The target was protein GrpE from Bacillota, with this sequence: MIKEEEIKAETLAENEETPLAEAEMENGETTTAETIEETEKEDDATLNRLMRLQADFENFKKRSQKEKTEIYQYASENFATKLLPVMDNLERAEAALTDASEEAKSYVDGLEMVFKQLKDVLKEEGLEEIVCEGPFDANLHHGVAVGDDDEKEDQDIIDVFQKGYKFKGKVIRPAMVKVCSK

The starting minibinder had this sequence: VSSRSTFRAQMISALRKLIRAAEALEERLEQDRGGHGFSDEDREALRRALRALKRAAEDAEFDLFDFDQ

Here is the predicted structure of the unmutated complex.
Amino acid sequence: MIKEEEIKAETLAENEETPLAEAEMENGETTTAETIEETEKEDDATLNRLMRLQADFENFKKRSQKEKTEIYQYASENFATKLLPVMDNLERAEAALTDASEEAKSYVDGLEMVFKQLKDVLKEEGLEEIVCEGPFDANLHHGVAVGDDDEKEDQDIIDVFQKGYKFKGKVIRPAMVKVCSK
Amino acid sequence: VSSRSTFRAQMISALRKLIRAAEALEERLEQDRGGHGFSDEDREALRRALRALKRAAEDAEFDLFDFDQ
Repeated sequence: MIKEEEIKAETLAENEETPLAEAEMENGETTTAETIEETEKEDDATLNRLMRLQADFENFKKRSQKEKTEIYQYASENFATKLLPVMDNLERAEAALTDASEEAKSYVDGLEMVFKQLKDVLKEEGLEEIVCEGPFDANLHHGVAVGDDDEKEDQDIIDVFQKGYKFKGKVIRPAMVKVCSK
Repeated sequence: VSSRSTFRAQMISALRKLIRAAEALEERLEQDRGGHGFSDEDREALRRALRALKRAAEDAEFDLFDFDQ
């Protein structure tokens, strides 16, 4: 008398109580199989949502790493640009001593060592001095004076008034040069 | 060395060494220890260059520290 109600109740709830439905075989099997199939569909849907969420997270991580790399490169370029006054002032200090006595040179021995160390660290990171030998290139040089030199071709660089620099291939300051005009 | 934090640390260390060297040299110069080796004009030109160098290095060090914050 409870069998039909039991079948309805088992179909809805008794799936977890007792497995004795296998004694009924097709009814218990059908009820158990349908419940298992619904559980597997829900587990498959949950697994699919988890796999999709994991994929979305991995894509977010990749984008975040790319963005961090780009921010670091931009900040490093800006930082390298701010170091150019240090380089210029070191050259000015060295020039002031080139005309000084040999006794004055002892004042800069430690300075030159530290200066070389700074230059080596910057070069390792990608700071490069712009080459100012040969023809003028408007992408690399800024012509601030003109002259004539028999040993140079038209538009060759004659002299360098201020060094220019590249950082990781990008020009961060052009060199200020004197250009041959024939 | 391969780390970017290692590079930053090396650069800060070099800038600090440069600042200290410029300060020490400026102090020696003011004490007139090389009076026979320097004209007054050369001494003053060097002192101005060392002060400019120190200021530029301090600004660069500050920006490096602030960048990490």

All structures and binding effects described here were computed, and none has been checked by experiment.

## Mutant 1: positions 7, 17 and 53

Changing the binder's phenylalanine 7 to arginine, lysine 17 to phenylalanine and leucine 53 to tryptophan was predicted to diminish binding relative to the starting design, the first template. Phe7 had rested against the target's Val121 and Glu125, Lys17 against Val114, and Leu53 against Asn89, Leu90 and Leu111. The mutant could not be placed reliably, so crowding by tryptophan remained only one possible explanation.

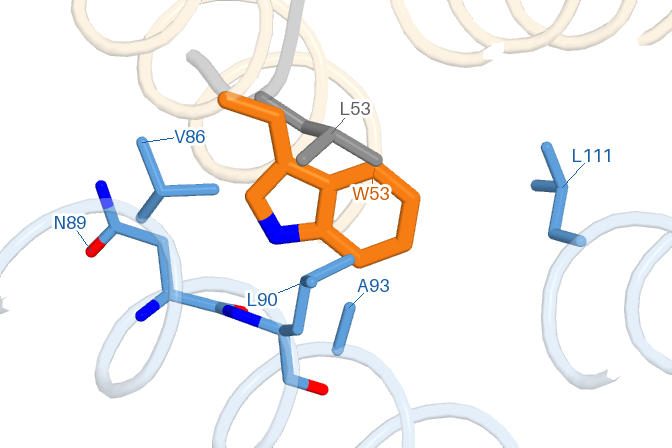
Leucine 53 to tryptophan near target Val86, Asn89, Leu90 and Leu111, with the old side chain gray, the new one orange and target residues blue. Throughout, dashed lines are the polar contacts of just the one model drawn; the discussion ignores those that don't recur across predictions.

## Mutant 2: positions 18 and 25

Mutating leucine 18 to phenylalanine and leucine 25 to aspartate ranked lower. In the first helix, Leu18 had contacted the target's Leu111 and Val114, and Leu25 its Tyr107. No dependable binding mode emerged, although either extra bulk or a charge against this nonpolar surface could have been costly.

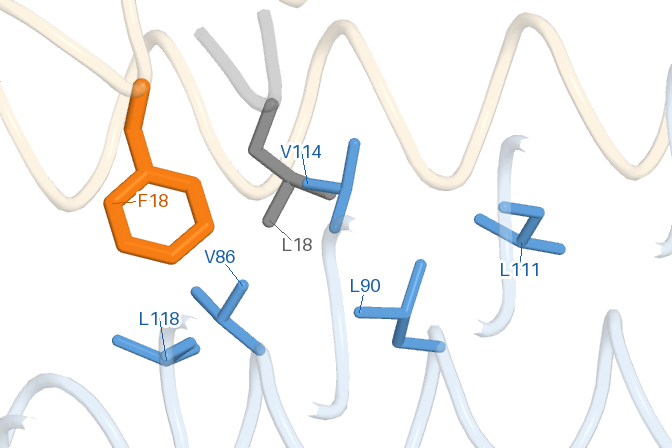
Leucine 18 to phenylalanine near target Leu90, Leu111 and Val114.

## Mutant 3: positions 52 and 64

Alanine 52 to glutamine with leucine 64 to valine was predicted to be neutral. In the second helix, Ala52 had made a backbone hydrogen bond to the target's Asn89, whereas glutamine only grazed Asn89 and Arg92. Valine kept leucine's contact with target Phe79, suggesting that a shorter aliphatic side chain sufficed.

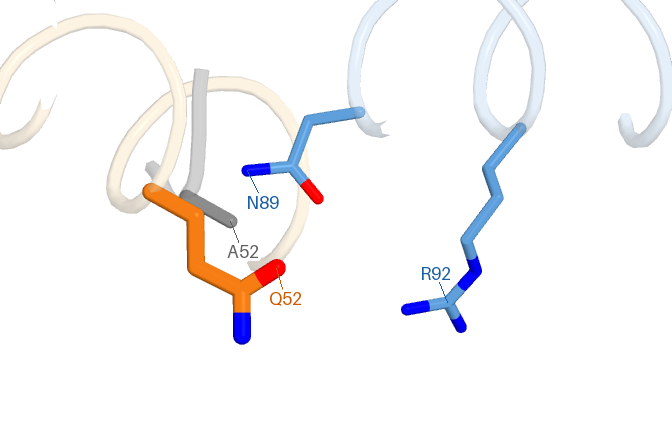
Alanine 52 to glutamine beside target Asn89 and Arg92.

## Mutant 4: positions 50 and 56

Leucine 50 to alanine and alanine 56 to isoleucine together were predicted to be deleterious. Leu50 had only brushed the target's Leu111, while Ala56 had sat against Pro85 and Val86. A branched side chain may not have fitted there, but the mutant's placement was too uncertain to tell.

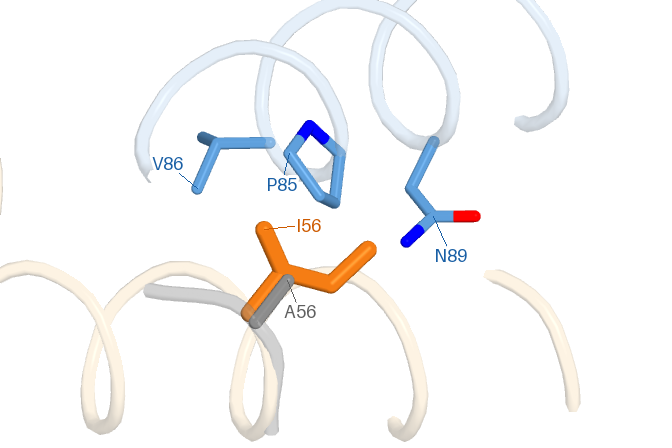
Alanine 56 to isoleucine near target Pro85, Val86 and Asn89, with the mutant overlaid on the template's pose.

## Mutant 5: positions 4, 53 and 63

Arginine 4 to phenylalanine, leucine 53 to phenylalanine and aspartate 63 to tyrosine were together predicted to boost binding. Phe4 kept arginine's contact with the target's Tyr72 and added Ala75 and Ser76. Phe53 exchanged target Asn89 for Val86. Tyr63 gave up aspartate's salt bridge to target Lys82 but lay along Ala75, Asn78, Phe79 and Lys82. Broader aromatic coverage may have outweighed the lost charge pair, though no single mutation could be credited. This mutant became the template.

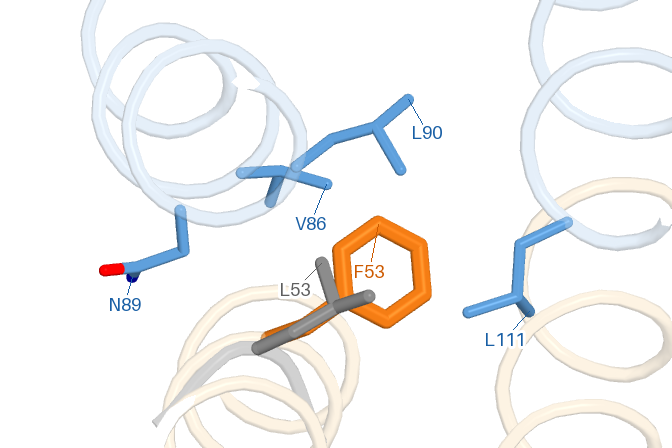
Leucine 53 to phenylalanine among target Val86, Asn89, Leu90 and Leu111.

## Mutant 6: positions 18 and 46

Combining leucine 18 to phenylalanine with leucine 46 to tyrosine ranked far lower. Leu18 had met the target's Val114 and Phe115, and Leu46 its Ala93 and Leu97. As in mutant 2, a design carrying Phe18 had no trustworthy pose. This hinted at limited room, although that mutation was never tested alone.

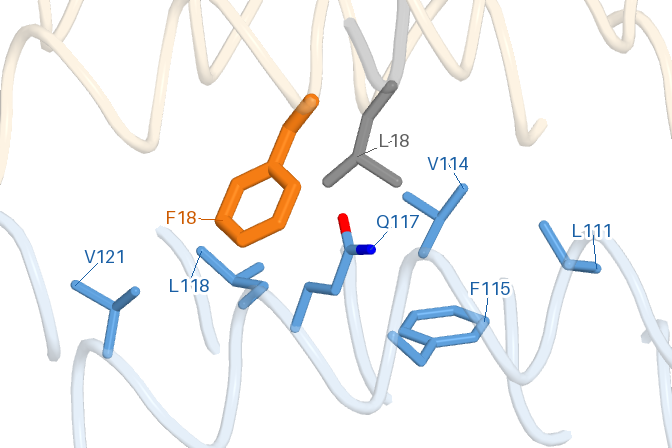
Leucine 18 to phenylalanine near target Leu111, Val114, Phe115 and Leu118.

## Mutant 7: position 60

Alanine 60 to tyrosine was predicted to diminish binding. Tyrosine kept alanine's contact with the target's Phe79 and hydrogen-bonded to Ser76 and Glu125. However, the binder shifted, its Phe7 and Met11 leaving Phe79 and its Phe4 leaving Ala75. The new hydrogen bonds apparently did not repay the disturbed nonpolar contacts.

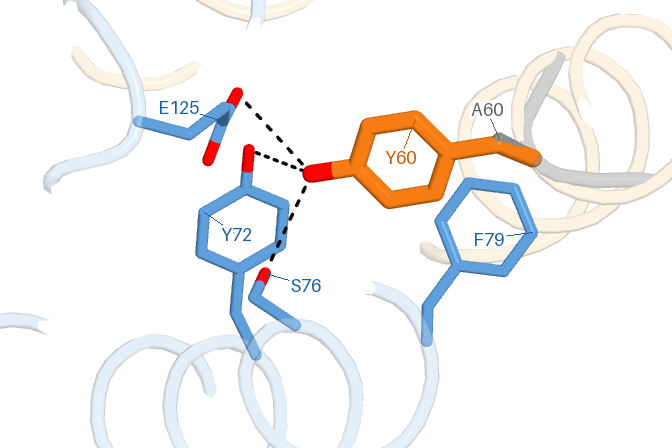
Alanine 60 to tyrosine near target Ser76, Phe79 and Glu125, with the old binder overlaid on the new pose.

## Mutant 8: positions 14 and 53

A large boost in binding was predicted for alanine 14 to isoleucine with phenylalanine 53 to alanine. Ala14 had contacted the target's Leu118, and isoleucine also reached Gln117 and Val121. Ala53 kept target Leu90 and met Asn89, releasing Val86 and Leu111. Meanwhile, the binder's Lys17, Leu18 and Ala21 gained contacts with target Val114, Leu90 and Leu111, respectively. Filling one gap while removing bulk elsewhere may have seated the first helix better. Both mutations entered the template.

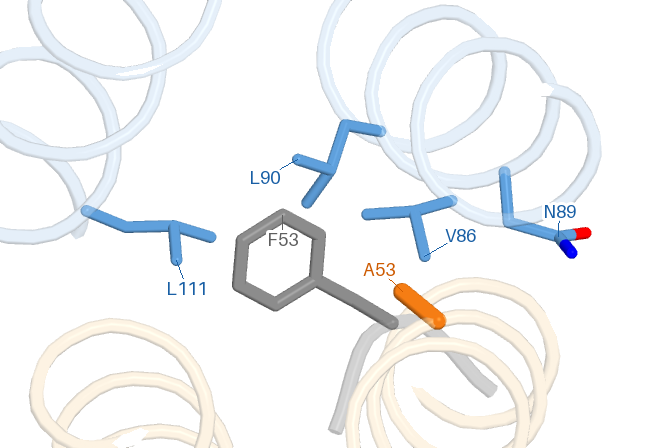
Phenylalanine 53 to alanine among target Val86, Asn89, Leu90 and Leu111.

## Mutant 9: position 53

Reverting alanine 53 to leucine ranked lower. Leucine reached the target's Val86 and Leu111 as well as Leu90, but the binder's Leu15 lost target Leu83 and its Leu25 lost Val108. This isolated change favored alanine in this template, perhaps because a larger side chain compromised the neighboring helix's fit.

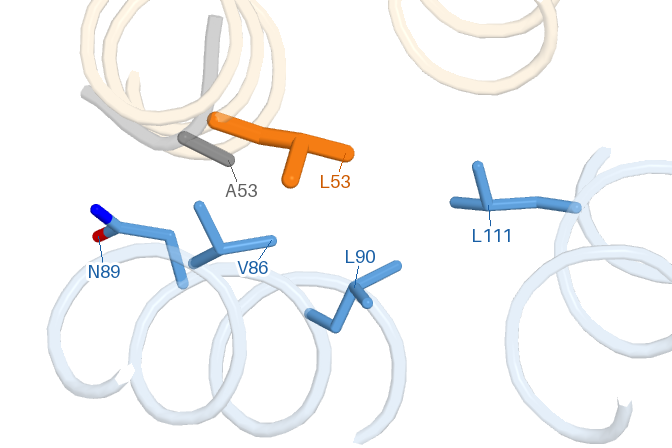
Alanine 53 to leucine among target Val86, Asn89, Leu90 and Leu111.

## Mutant 10: position 22

Alanine 22 to histidine was predicted to be strongly deleterious. Histidine pressed against the target's Leu111, which alanine had only skimmed. The binder's Ala21 lost that same leucine, and its Leu18 lost target Leu90. A bulky, polar ring probably suited this hydrophobic spot poorly.

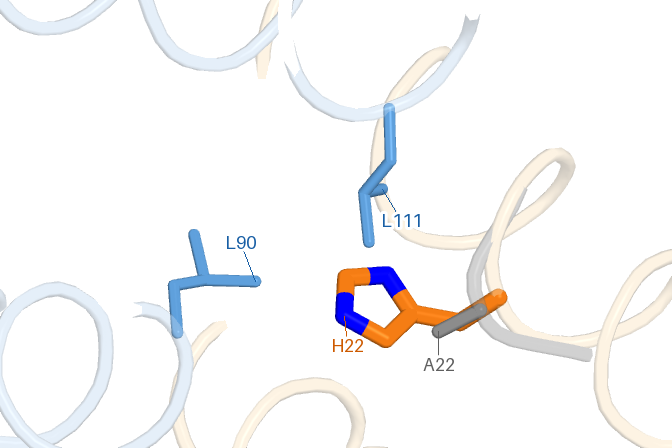
Alanine 22 to histidine near target Leu90 and Leu111.

## Mutant 11: position 60

Alanine 60 to glycine left the ranking essentially unchanged. Alanine's contacts with the target's Phe79 and Leu83 faded to slight touches. Considered alongside the tyrosine mutant, this suggested that staying small mattered more here than the methyl group's contacts.

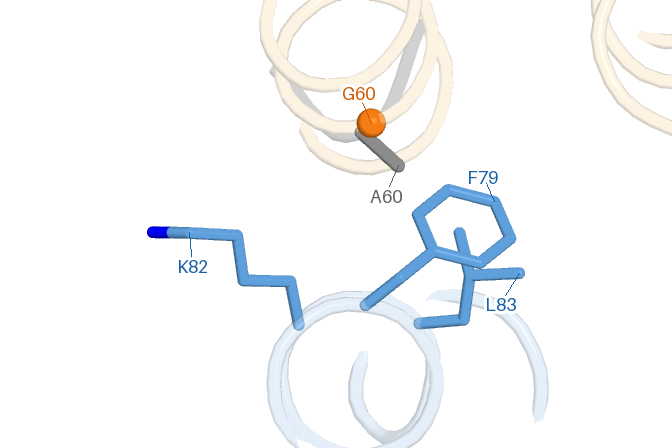
Alanine 60 to glycine near target Phe79, Lys82 and Leu83.

## Mutant 12: positions 32 and 37

Predicted binding diminished with aspartate 32 to valine and glycine 37 to phenylalanine. Valine lost aspartate's hydrogen bond to the target's Tyr107 and found no lasting partner. In the loop, Gly37 had lightly touched target Ala100 and Ser101, whereas phenylalanine met Glu103, and the binder's His36 lost a backbone hydrogen bond to Ser101. Lost polar contacts or reduced loop flexibility could have been responsible.

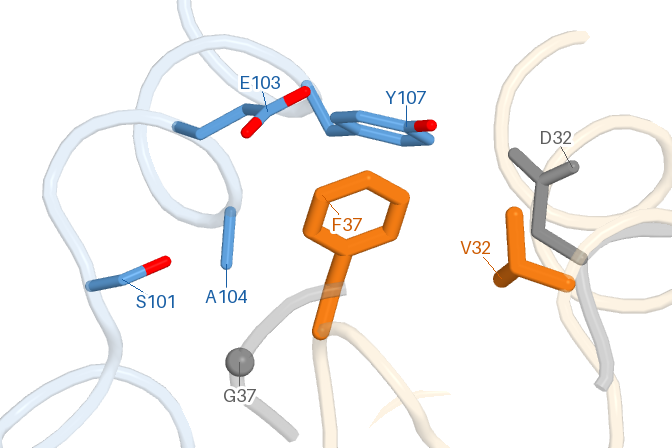
Glycine 37 to phenylalanine and aspartate 32 to valine near target Ser101, Glu103 and Tyr107.

## Mutant 13: position 46

Leucine 46 to histidine was predicted to be neutral. Leucine had contacted the target's Ala93, while histidine lay against Ala96 and Leu97 and hydrogen-bonded to the Ala96 backbone. The binder's Asp32 and His36 lost their hydrogen bonds to the target, so gains and losses may have canceled.

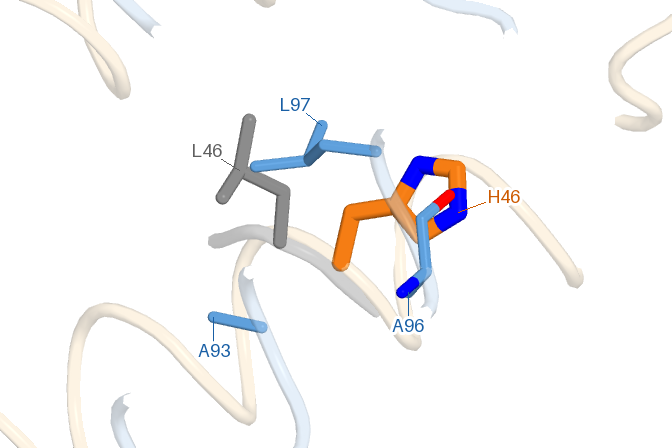
Leucine 46 to histidine beside target Ala93, Ala96 and Leu97.

## Mutant 14: positions 7, 25 and 57

Phenylalanine 7 to leucine, leucine 25 to isoleucine and alanine 57 to tyrosine together ranked level with the template. Leu7 retained the target's Phe79 and Glu125 but lost Val121. Ile25 kept target Tyr107 and traded Val108 for Leu111. Ala57 had grazed target Val86, and tyrosine made no persistent contact. Although the binder shifted, keeping positions 7 and 25 hydrophobic may have preserved enough of the interface.

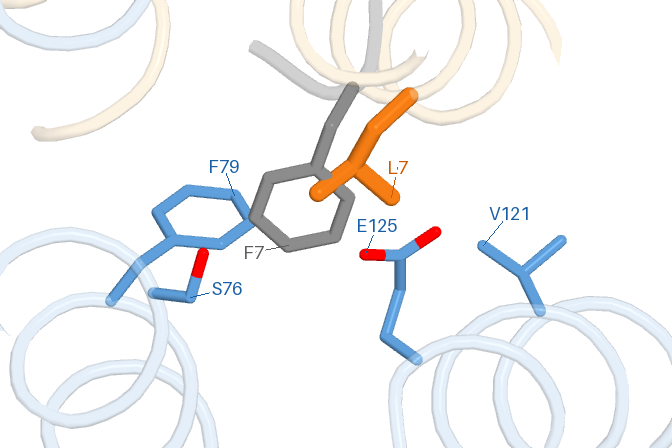
Phenylalanine 7 to leucine near target Phe79, Val121 and Glu125.

## Mutant 15: positions 15 and 64

Leucine 15 to phenylalanine with leucine 64 to phenylalanine was predicted to diminish binding sharply. Both rings retained contact with the target's Phe79, and Phe15 kept Leu83 and added Leu118. Yet the binder's Phe7, Ala49 and Ala52 lost contacts with target Phe79, Arg92 and Asn89, respectively. Crowding around Phe79 was plausible, though the contacts did not clearly explain so large a drop.

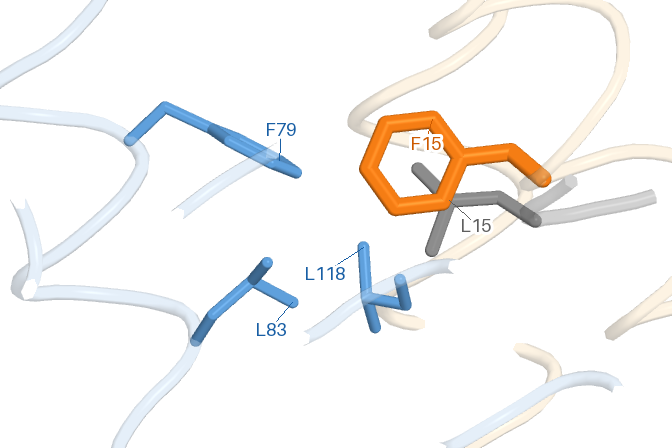
Leucine 15 to phenylalanine among target Phe79, Leu83 and Leu118.

## Mutant 16: position 11

Methionine 11 to leucine was predicted to be beneficial. Methionine had touched the target's Phe79, Leu118, Val121 and Leu122, of which leucine kept only Leu122. However, the binder's Phe4 and Arg8 now reached Phe79, and its Phe7 reached Ser76. The shorter side chain may have let the start of the helix settle against the target. Leu11 joined the template.

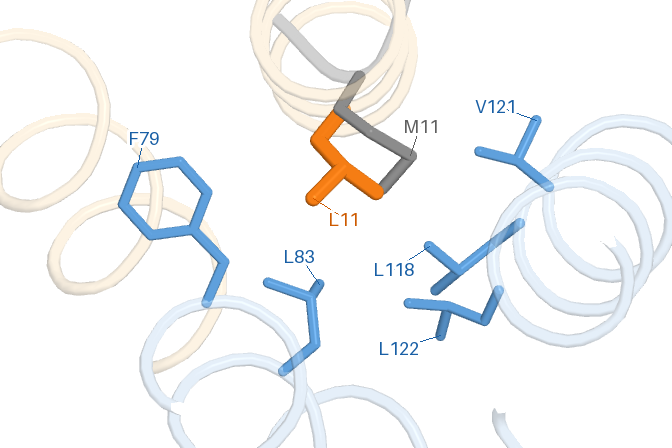
Methionine 11 to leucine among target Phe79, Leu118, Val121 and Leu122.

## Mutant 17: positions 7, 36 and 49

The combination of phenylalanine 7 to asparagine, histidine 36 to lysine and alanine 49 to glutamine ranked lower. Asn7 hydrogen-bonded to the target's Glu125 but gave up Ser76, Phe79, Val121 and Leu122. Lys36 lost histidine's faint contacts with target Ser101 and Glu103, while Gln49, like alanine, lay against Arg92 and Ala93. Losing the ring at position 7 was the likeliest cause, though it was not isolated.

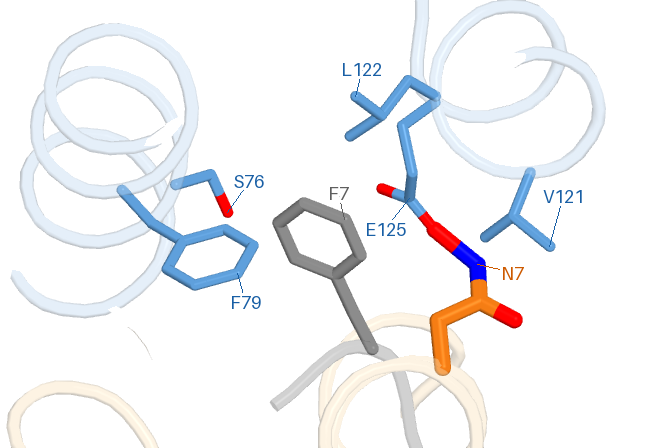
Phenylalanine 7 to asparagine near target Phe79, Val121, Leu122 and Glu125.

## What the predictions favor

Mutant 16 was the best design, ranking far above the start with a confidently modeled interface. It carried Phe4, Leu11, Ile14, Ala53 and Tyr63 in this sequence: VSSFSTFRAQLISILRKLIRAAEALEERLEQDRGGHGFSDEDREALRRALRAAKRAAEDAEFYLFDFDQ

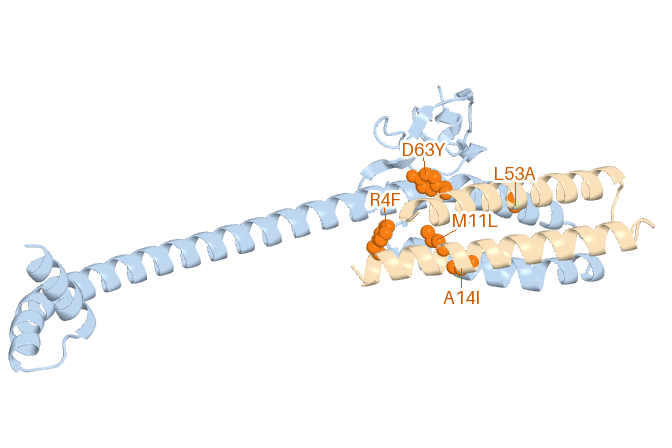
The final complex, with the target pale blue, the binder pale orange and side chains that differ from the start as orange spheres.

The predictions favored a largely hydrophobic binder face against GrpE's helices. Aromatics at binder positions 4 and 63, introduced together, joined a hydrophobic residue at 7 around the target's Phe79. Leucine at 11 and isoleucine at 14 covered the target's Leu118, Val121 and Leu122 patch. Leucines at 15, 18 and 25 continued the interface from target Leu83 and Leu90 to Tyr107, where the binder's Asp32 added a hydrogen bond.

Small side chains were favored at binder positions 22, 53 and 60, and possibly 56, while 46 tolerated histidine. On the less certain evidence of combined mutations, phenylalanine at 15, 18 or 64 and polar residues at 7 or 25 were best avoided. Above all, the predictions favored side chains that left room for their neighbors, since added contacts or hydrogen bonds at one position often came at the expense of others.